Q: The target is the probable chemoreceptor glutamine deamidase CheD: MSQAVNVGISDMKIVNVPNGLISYALGSCVGICIIDKAAKIAGMAHIMLPYNNNSDKSNVFKYADTGIDEMIRQMERLGGLRSRMIAKIAGGAKMFDIKGSSTIGNIGERNVAATKETLQKLKIKLFAEDVGLNYGRTITFDSVTGNLTIKSFGKDLKVI

The starting minibinder is: ESLTLRVIRLLLEKLKEIGDKMPYEYAQSLQREARKFVEDGSDDLDEFIAIAETAKALAREVFQ

The predicted pose of the binder on its target:
């Protein structure tokens, strides 16, 4: 991987081979990585919330449903084909235990569910995931290999 | 200044001190999101938790 492009919160980037993508400190947010090896492009979106229920047009990449859809559309405009695309995802942790509310404390779980539902509806194969649990993740996506490397505090690197 | 914005400001100061440009740019994006949340007067608890968990995760990486 030659250079990593930073993907901020509620943001999306697409790179050409051999550039990589990195996103830091995923808590309940989900990083969605999609590659089309034949087109030599890779994308990463860092979504914060599961569904764009209020039709927020100011930033579609804040939400899993609109963010994944727009990333795939942009990859298609660059020559990508959905039948060749594969996805890997990480994040969706629960780092706060909010007593008295299971719905509030489970935003990470809802983000993962919305991500998987959206990928399925859009016909994108989900190849691997490292989701949930209770710790933050920093992820790096390699556009040459399609490897997703996950760094978490106090843990060995994981490649999926 | 909310506690979350204060933590993010301290993260930016630390990252600037150590000269780590890539996490600094990421912390700036987090700051922009947090400021917009406050300026909009949002009461969306899911969004607040997402921002706070991101700040917590980044602080663990930076203050090691």
């Amino acid at each position: 991987m030659s250079q990593a492009v930073n993907v901020g919160i509620s943001d999306m980037k697409i790179v050409n081979v051999p550039n990589g993508l990195i996103s830091y400190a995923l808590g309940s947010c989900v990083g969605i990585c999609i590659i089309d090896k034949a087109a030599k492009i890779a994308g990463m979106a860092h979504i914060m919330l599961p569904y764009n229920n209020n039709s927020d047009k100011s930033n579609v990449f804040k939400y899993a449903d609109t963010g994944i859809d727009e990333m795939i559309r942009q990859m298609e405009r660059l020559g990508g084909l959905r039948s060749r695309m594969i996805a890997k995802i990480a994040g969706g942790a629960k780092m706060f235990d909010i007593k008295g509310s299971s719905t509030i404390g489970n935003i990470g779980e809802r983000n993962v569910a919305a991500t998987k539902e959206t990928l399925q509806k859009l016909k994108i194969k989900l190849f691997a995931e490292d989701v949930g649990l209770n710790y933050g993740r920093t992820i790096t996506f390699d556009s040459v290999t399609g490897n997703l490397t996950i760094k978490s505090f106090g843990k060995d690197l994981k490649v999926i | 200044e909310s506690l979350t914005l204060r933590v993010i400001r301290l993260l930016l100061e630390k990252l600037k001190e150590i000269g780590d440009k890539m996490p600094y740019e990421y912390a700036q994006s987090l700051q922009r999101e947090a400021r917009k949340f406050v300026e909009d007067g949002s009461d969306d608890l899911d969004e607040f938790i997402a921002i706070a968990e991101t700040a917590k995760a980044l602080a663990r990486e930076v203050f090691q």

A: All structures and binding effects here are computed, not measured.

Q: The binder's Leu30 rests against target Ile9. What does L30Q do to the interaction?

A: It is predicted to loosen it. Gln30 still meets Ile9, but binder Pro23 loses target Tyr24, and binder Tyr26 loses target Gly8 and His46. A polar amide probably suits this greasy spot less well.

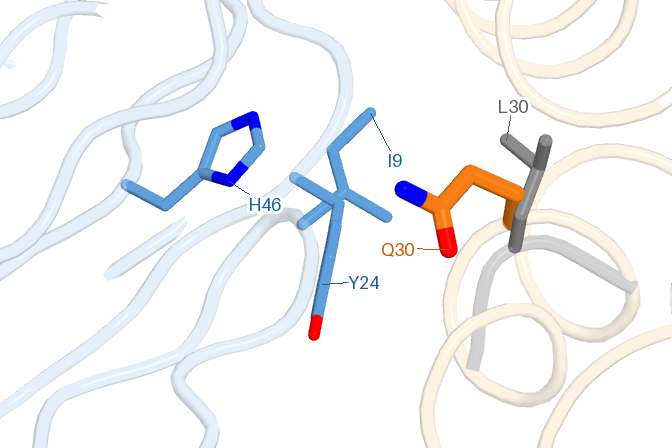
L30Q, with the old side chain gray, the new one orange, and target Ile9, Tyr24 and His46 blue. Here and below, any dashes link polar atoms that lie close in one sampled model; the text counts only contacts that most of the models share.

Q: Binder Glu53 hydrogen-bonds to target Ser28 and the backbone of Met95 and Phe96. Is E53H worse at binding than the parent?

A: Yes, it is predicted to be worse. Of those bonds, His53 keeps only the one to Met95. Its rigid ring may fit these loops poorly.

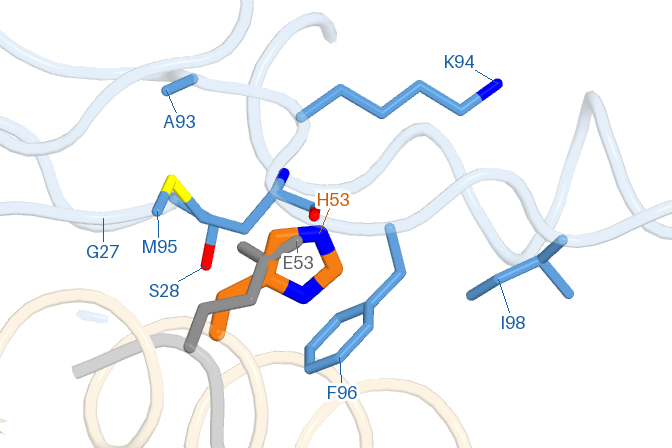
E53H beside target Ser28, Lys94, Met95 and Phe96.

Q: What is the net effect of E53S at that same position?

A: A net gain in predicted binding, so this becomes the parent. Ser53 keeps the bonds to target Ser28 and still touches Met95 and Phe96. It may help to retain hydrogen bonding without burying a charge.

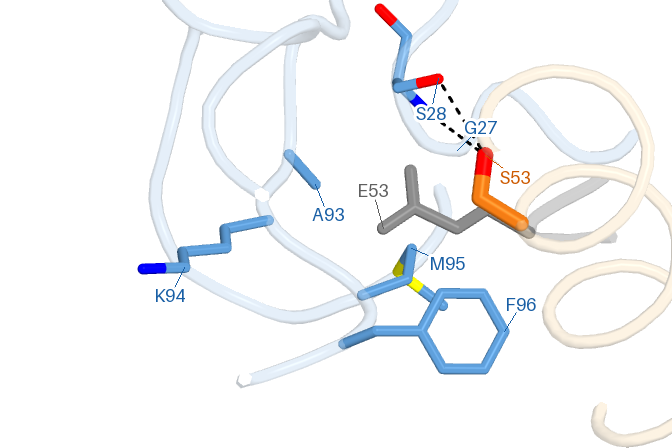
E53S among target Gly27, Ser28, Met95 and Phe96.

Q: Binder Met22 lies against target Asn6 and Tyr24. Does M22L make the binder stick better?

A: No, modelled binding stays roughly where it was, and Met22 remains. Leucine keeps Tyr24 but lets go of Asn6, suggesting that contact is dispensable.

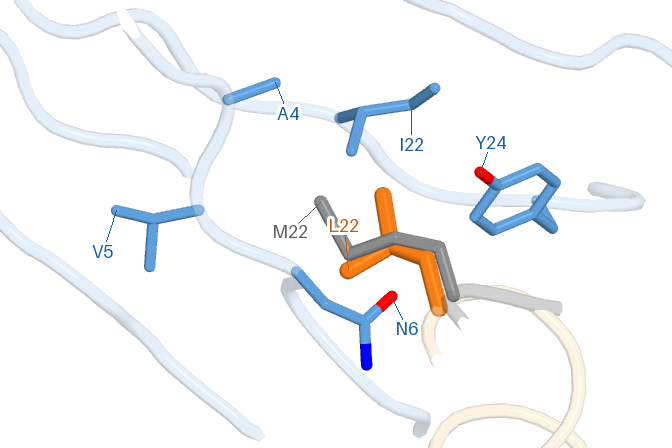
M22L near target Asn6, Ile22 and Tyr24.

Q: Binder Pro23 also touches target Tyr24. Does P23R weaken or strengthen the grip?

A: It greatly strengthens the predicted grip and is carried forward. Arg23 touches the same tyrosine, so the contacts don't explain the gain. Proline lacks a backbone amide hydrogen, and replacing it may steady the binder's second helix.

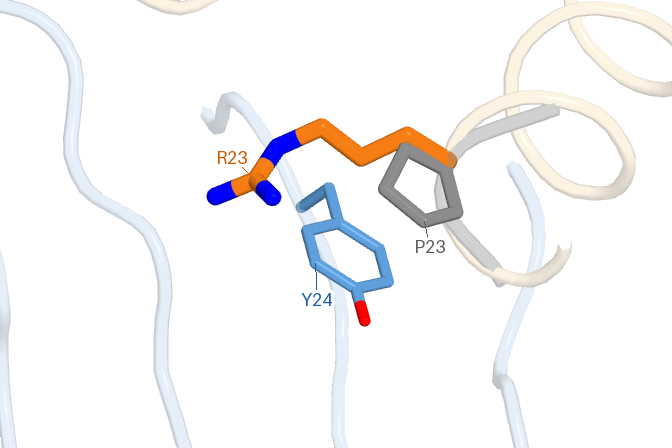
P23R next to target Tyr24.

Q: Binder Glu47 touches target Leu49 and forms a salt bridge with Lys62. Does E47D bind less or more avidly than the parent?

A: About equally, by prediction, so the parent stands. The shorter aspartate gives up the packing but keeps the salt bridge, apparently at little cost.

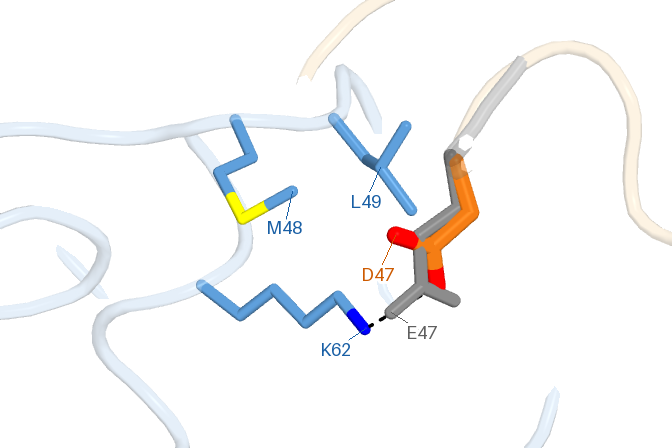
E47D with target Met48, Leu49 and Lys62.

Q: Binder Ala50 sits against target Met48. What does A50M do to the interaction?

A: It loosens the modelled interaction and is dropped. Met50 additionally reaches target Ser28, Cys29 and Ile107, while binder Glu47 loses target Leu49. The longer side chain probably crowds a space suited to a methyl group.

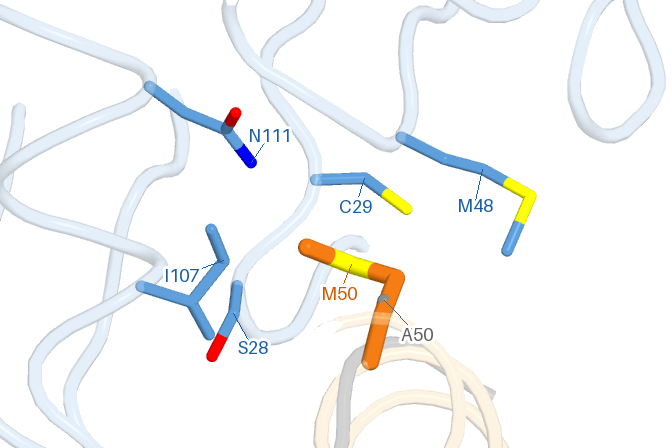
A50M amid target Ser28, Cys29, Met48 and Ile107.

Q: Binder Arg60 leans on target Phe153. Is R60W worse at binding than the parent?

A: No, they are predicted to be comparable, and Arg60 stays. Tryptophan only grazes Phe153, so its large ring seems to find little to stack on.

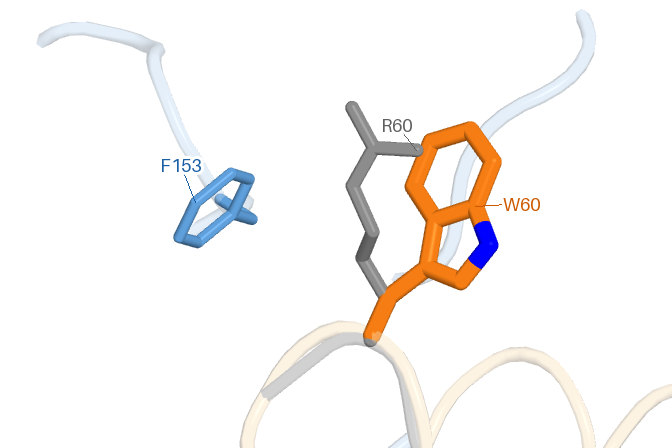
R60W beside target Phe153.

Q: Binder Tyr26 contacts target Gly8, Tyr24 and His46, and hydrogen-bonds to the Tyr24 backbone. What is the net effect of Y26F?

A: A net gain in computed binding, and it joins the parent. Phe26 loses the hydrogen bond but adds packing against target Ile9 and Ala25. Without a hydroxyl to accommodate, the ring may settle more snugly.

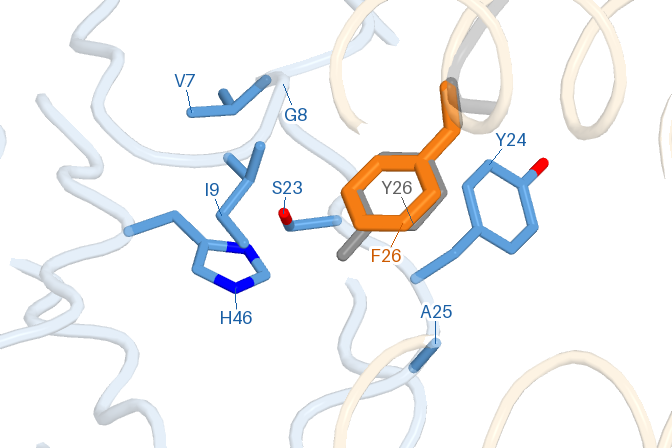
Y26F among target Gly8, Ile9, Tyr24, Ala25 and His46.

Q: Binder Asp46 touches target Ile107 and pairs with Arg110. Does D46E make the binder stick better?

A: No, predicted binding holds level, so Asp46 stays. Glutamate makes the same contact and salt bridge, suggesting either length of acid serves.

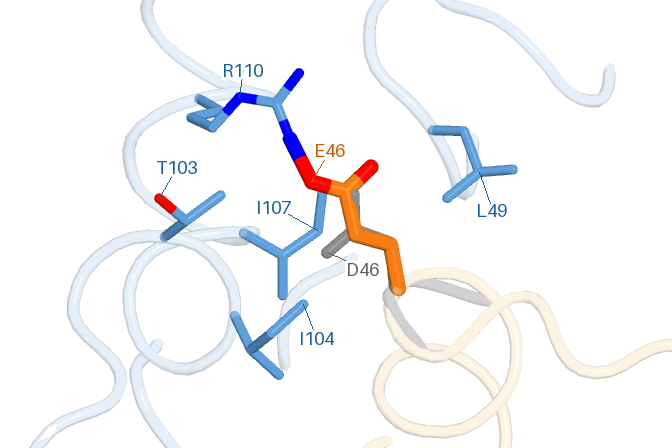
D46E near target Ile107 and Arg110.

Q: Binder Lys56 lies along target Met95 and Phe96, hydrogen-bonding to the Met95 backbone. Does K56R weaken or strengthen the grip?

A: Neither, the modelled grip is essentially unchanged. Arginine, also long and positive, reproduces those interactions, and the parent is retained.

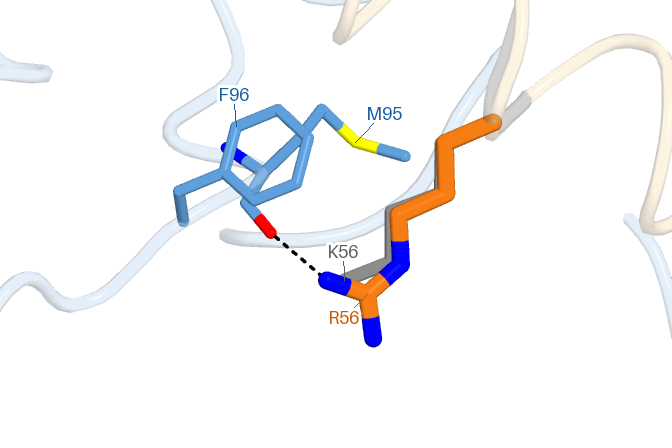
K56R alongside target Met95 and Phe96.

Q: With K56L in that same place, does the variant bind less or more avidly?

A: It is expected to bind about equally, so Lys56 remains. Leucine keeps the packing without the hydrogen bond, which suggests that the nonpolar part of all three side chains is enough.

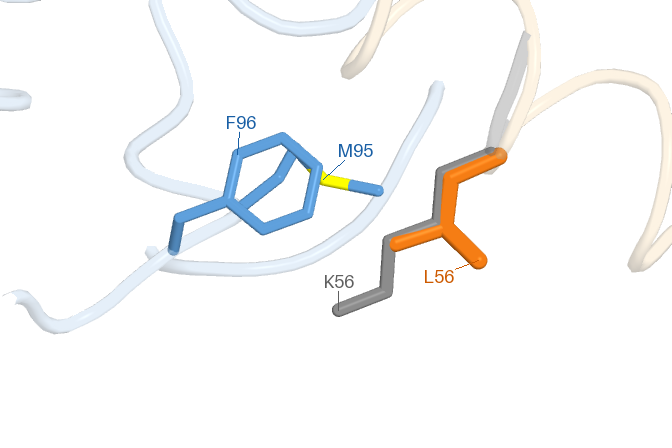
K56L alongside target Met95 and Phe96.

Q: Back at binder Met22, against target Asn6 and Tyr24, what does M22Q do to the interaction?

A: Nothing notable in the prediction, and it is not kept. Gln22 trades packing on Asn6 for a hydrogen bond to the target's Ala4 backbone. This position appears to accept polar and nonpolar residues alike.

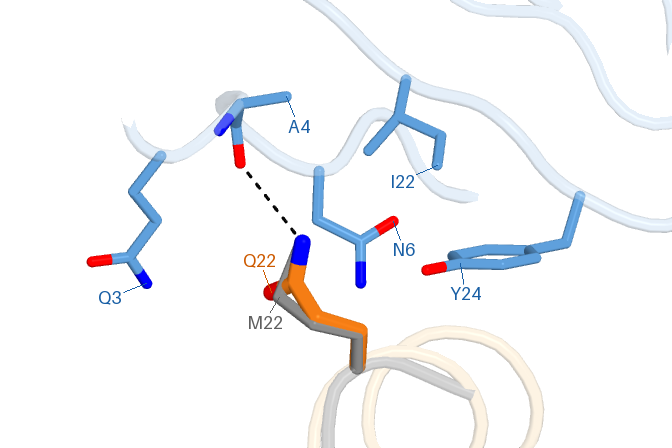
M22Q near target Ala4, Asn6 and Tyr24.

Q: Binder Ser53 now touches target Gly27 and Met95 and bonds to Ser28. Is S53Q worse at binding than the parent?

A: No, their computed binding is comparable, and serine stays. Gln53 bonds instead to the target backbone at Ala93, Met95 and Phe96. Since glutamine is about as large as glutamate, serine's earlier advantage more likely reflects lost charge than reduced size.

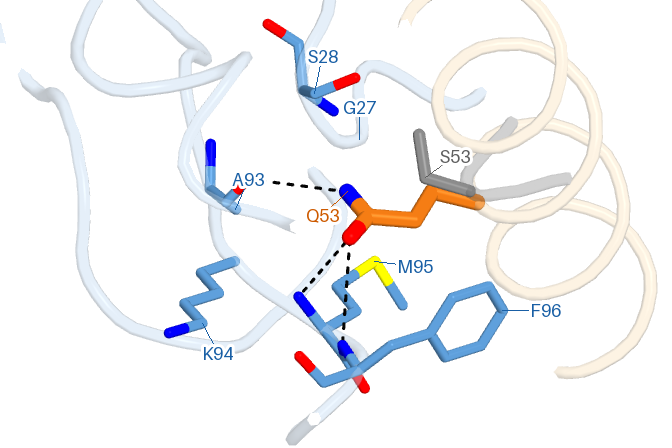
S53Q among target Ser28, Ala93, Met95 and Phe96.

Q: Binder Glu47 still pairs with target Lys62. What is the net effect of E47L?

A: No net effect on predicted binding, so the parent is unchanged. Leucine forfeits the salt bridge but nestles against target Met48, Leu49 and Lys62, which may compensate.

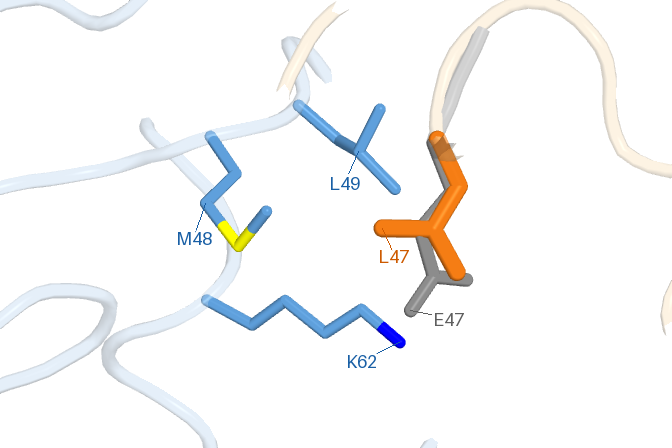
E47L with target Met48, Leu49 and Lys62.

Q: Binder Ile49 fits against target Phe96, Ile104 and Ile107. Does I49L make the binder stick better?

A: No, modelled binding is much the same, and Ile49 remains. Leucine only brushes target Ser28, Phe96, Gly105 and Ile107. The contacts don't explain why this looser fit is tolerated.

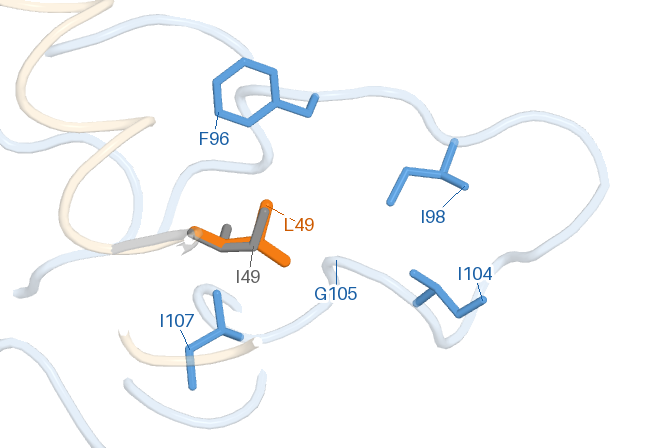
I49L near target Phe96, Ile104 and Ile107.

Q: Binder Glu61 hydrogen-bonds to target Thr138. Does E61L weaken or strengthen the grip?

A: Neither, according to the prediction, so Glu61 stays. Leucine loses that bond and touches target Tyr24 instead, possibly swapping one minor contact for another.

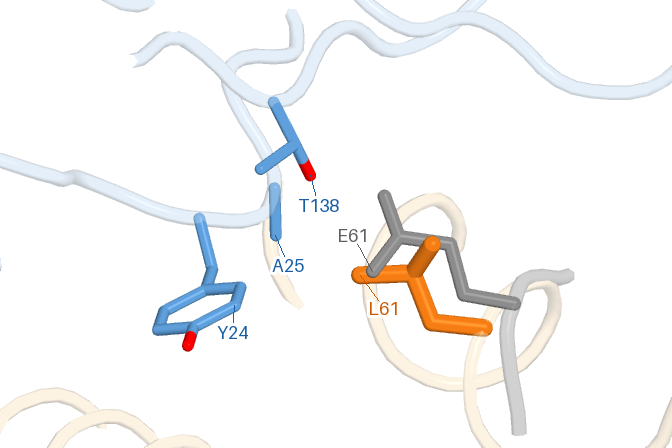
E61L with target Tyr24, Ala25 and Thr138.

Q: Binder Ser29 touches target Gly8 and bonds to the Ile9 backbone. Does S29R bind less or more avidly than the parent?

A: Equally avidly, as modelled, and it is not adopted. Arg29 adds a salt bridge to target Asp11 and a bond to the Ser10 backbone, but binder Phe26 loses target Ile9, and binder Ser53 loses target Gly27. The changes may cancel.

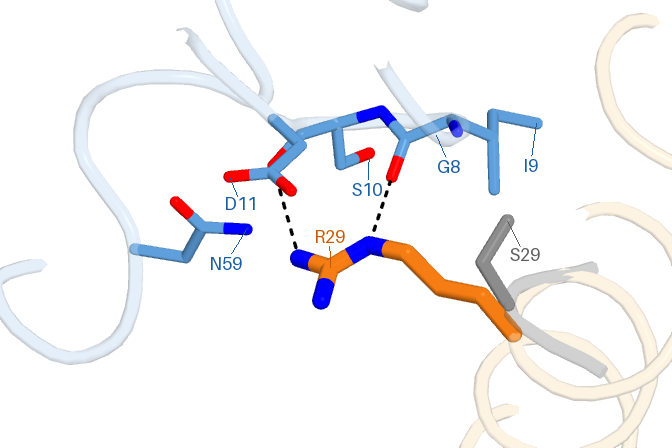
S29R beside target Gly8, Ile9, Ser10 and Asp11.

Q: Returning to binder Glu61 and its bond to target Thr138, what does E61Y do to the interaction?

A: Nothing notable, as the predicted interaction holds, and the parent stands. Tyr61 makes no lasting target contact, which, together with E61L, suggests the Thr138 bond contributes little.

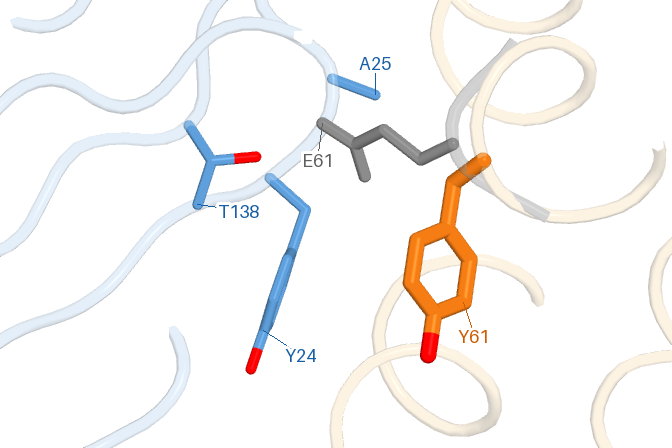
E61Y with target Tyr24, Ala25 and Thr138.

Q: Which design ranks highest overall?

A: P23R/Y26F/E53S, which has a confidently modelled interface and is predicted to bind far better than the start: ESLTLRVIRLLLEKLKEIGDKMRYEFAQSLQREARKFVEDGSDDLDEFIAIASTAKALAREVFQ

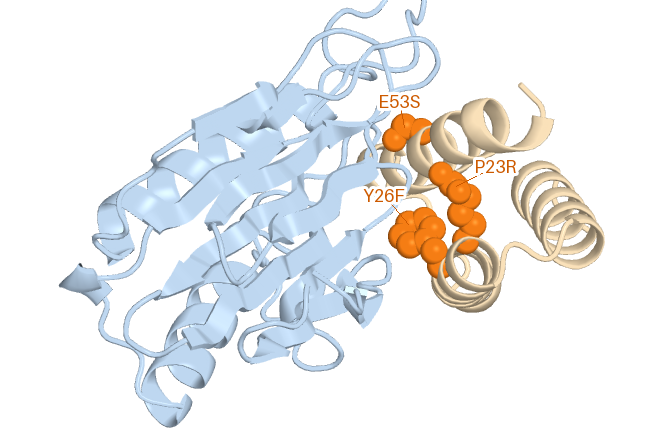
The final complex, with the target pale blue, the binder pale orange and the substituted side chains as orange spheres.

Q: What does this target want from a binder?

A: On the binder's second helix, the predictions favor nonpolar packing around target Ile9, from phenylalanine at 26 and leucine at 30. They strongly favor arginine over proline at 23, perhaps for the sake of the helix itself.

On the third helix, they favor a small residue at 50, facing target Met48, and a neutral hydrogen-bonding one at 53, serine or glutamine, against the target loops bearing Ser28 and Met95. They disfavor glutamine at 30, methionine at 50, and histidine or glutamate at 53.

Binder positions 22, 29, 46, 47, 49, 56, 60 and 61 tolerate the substitutions tried. Extra contacts alone, as with A50M and S29R, do not ensure better predicted binding.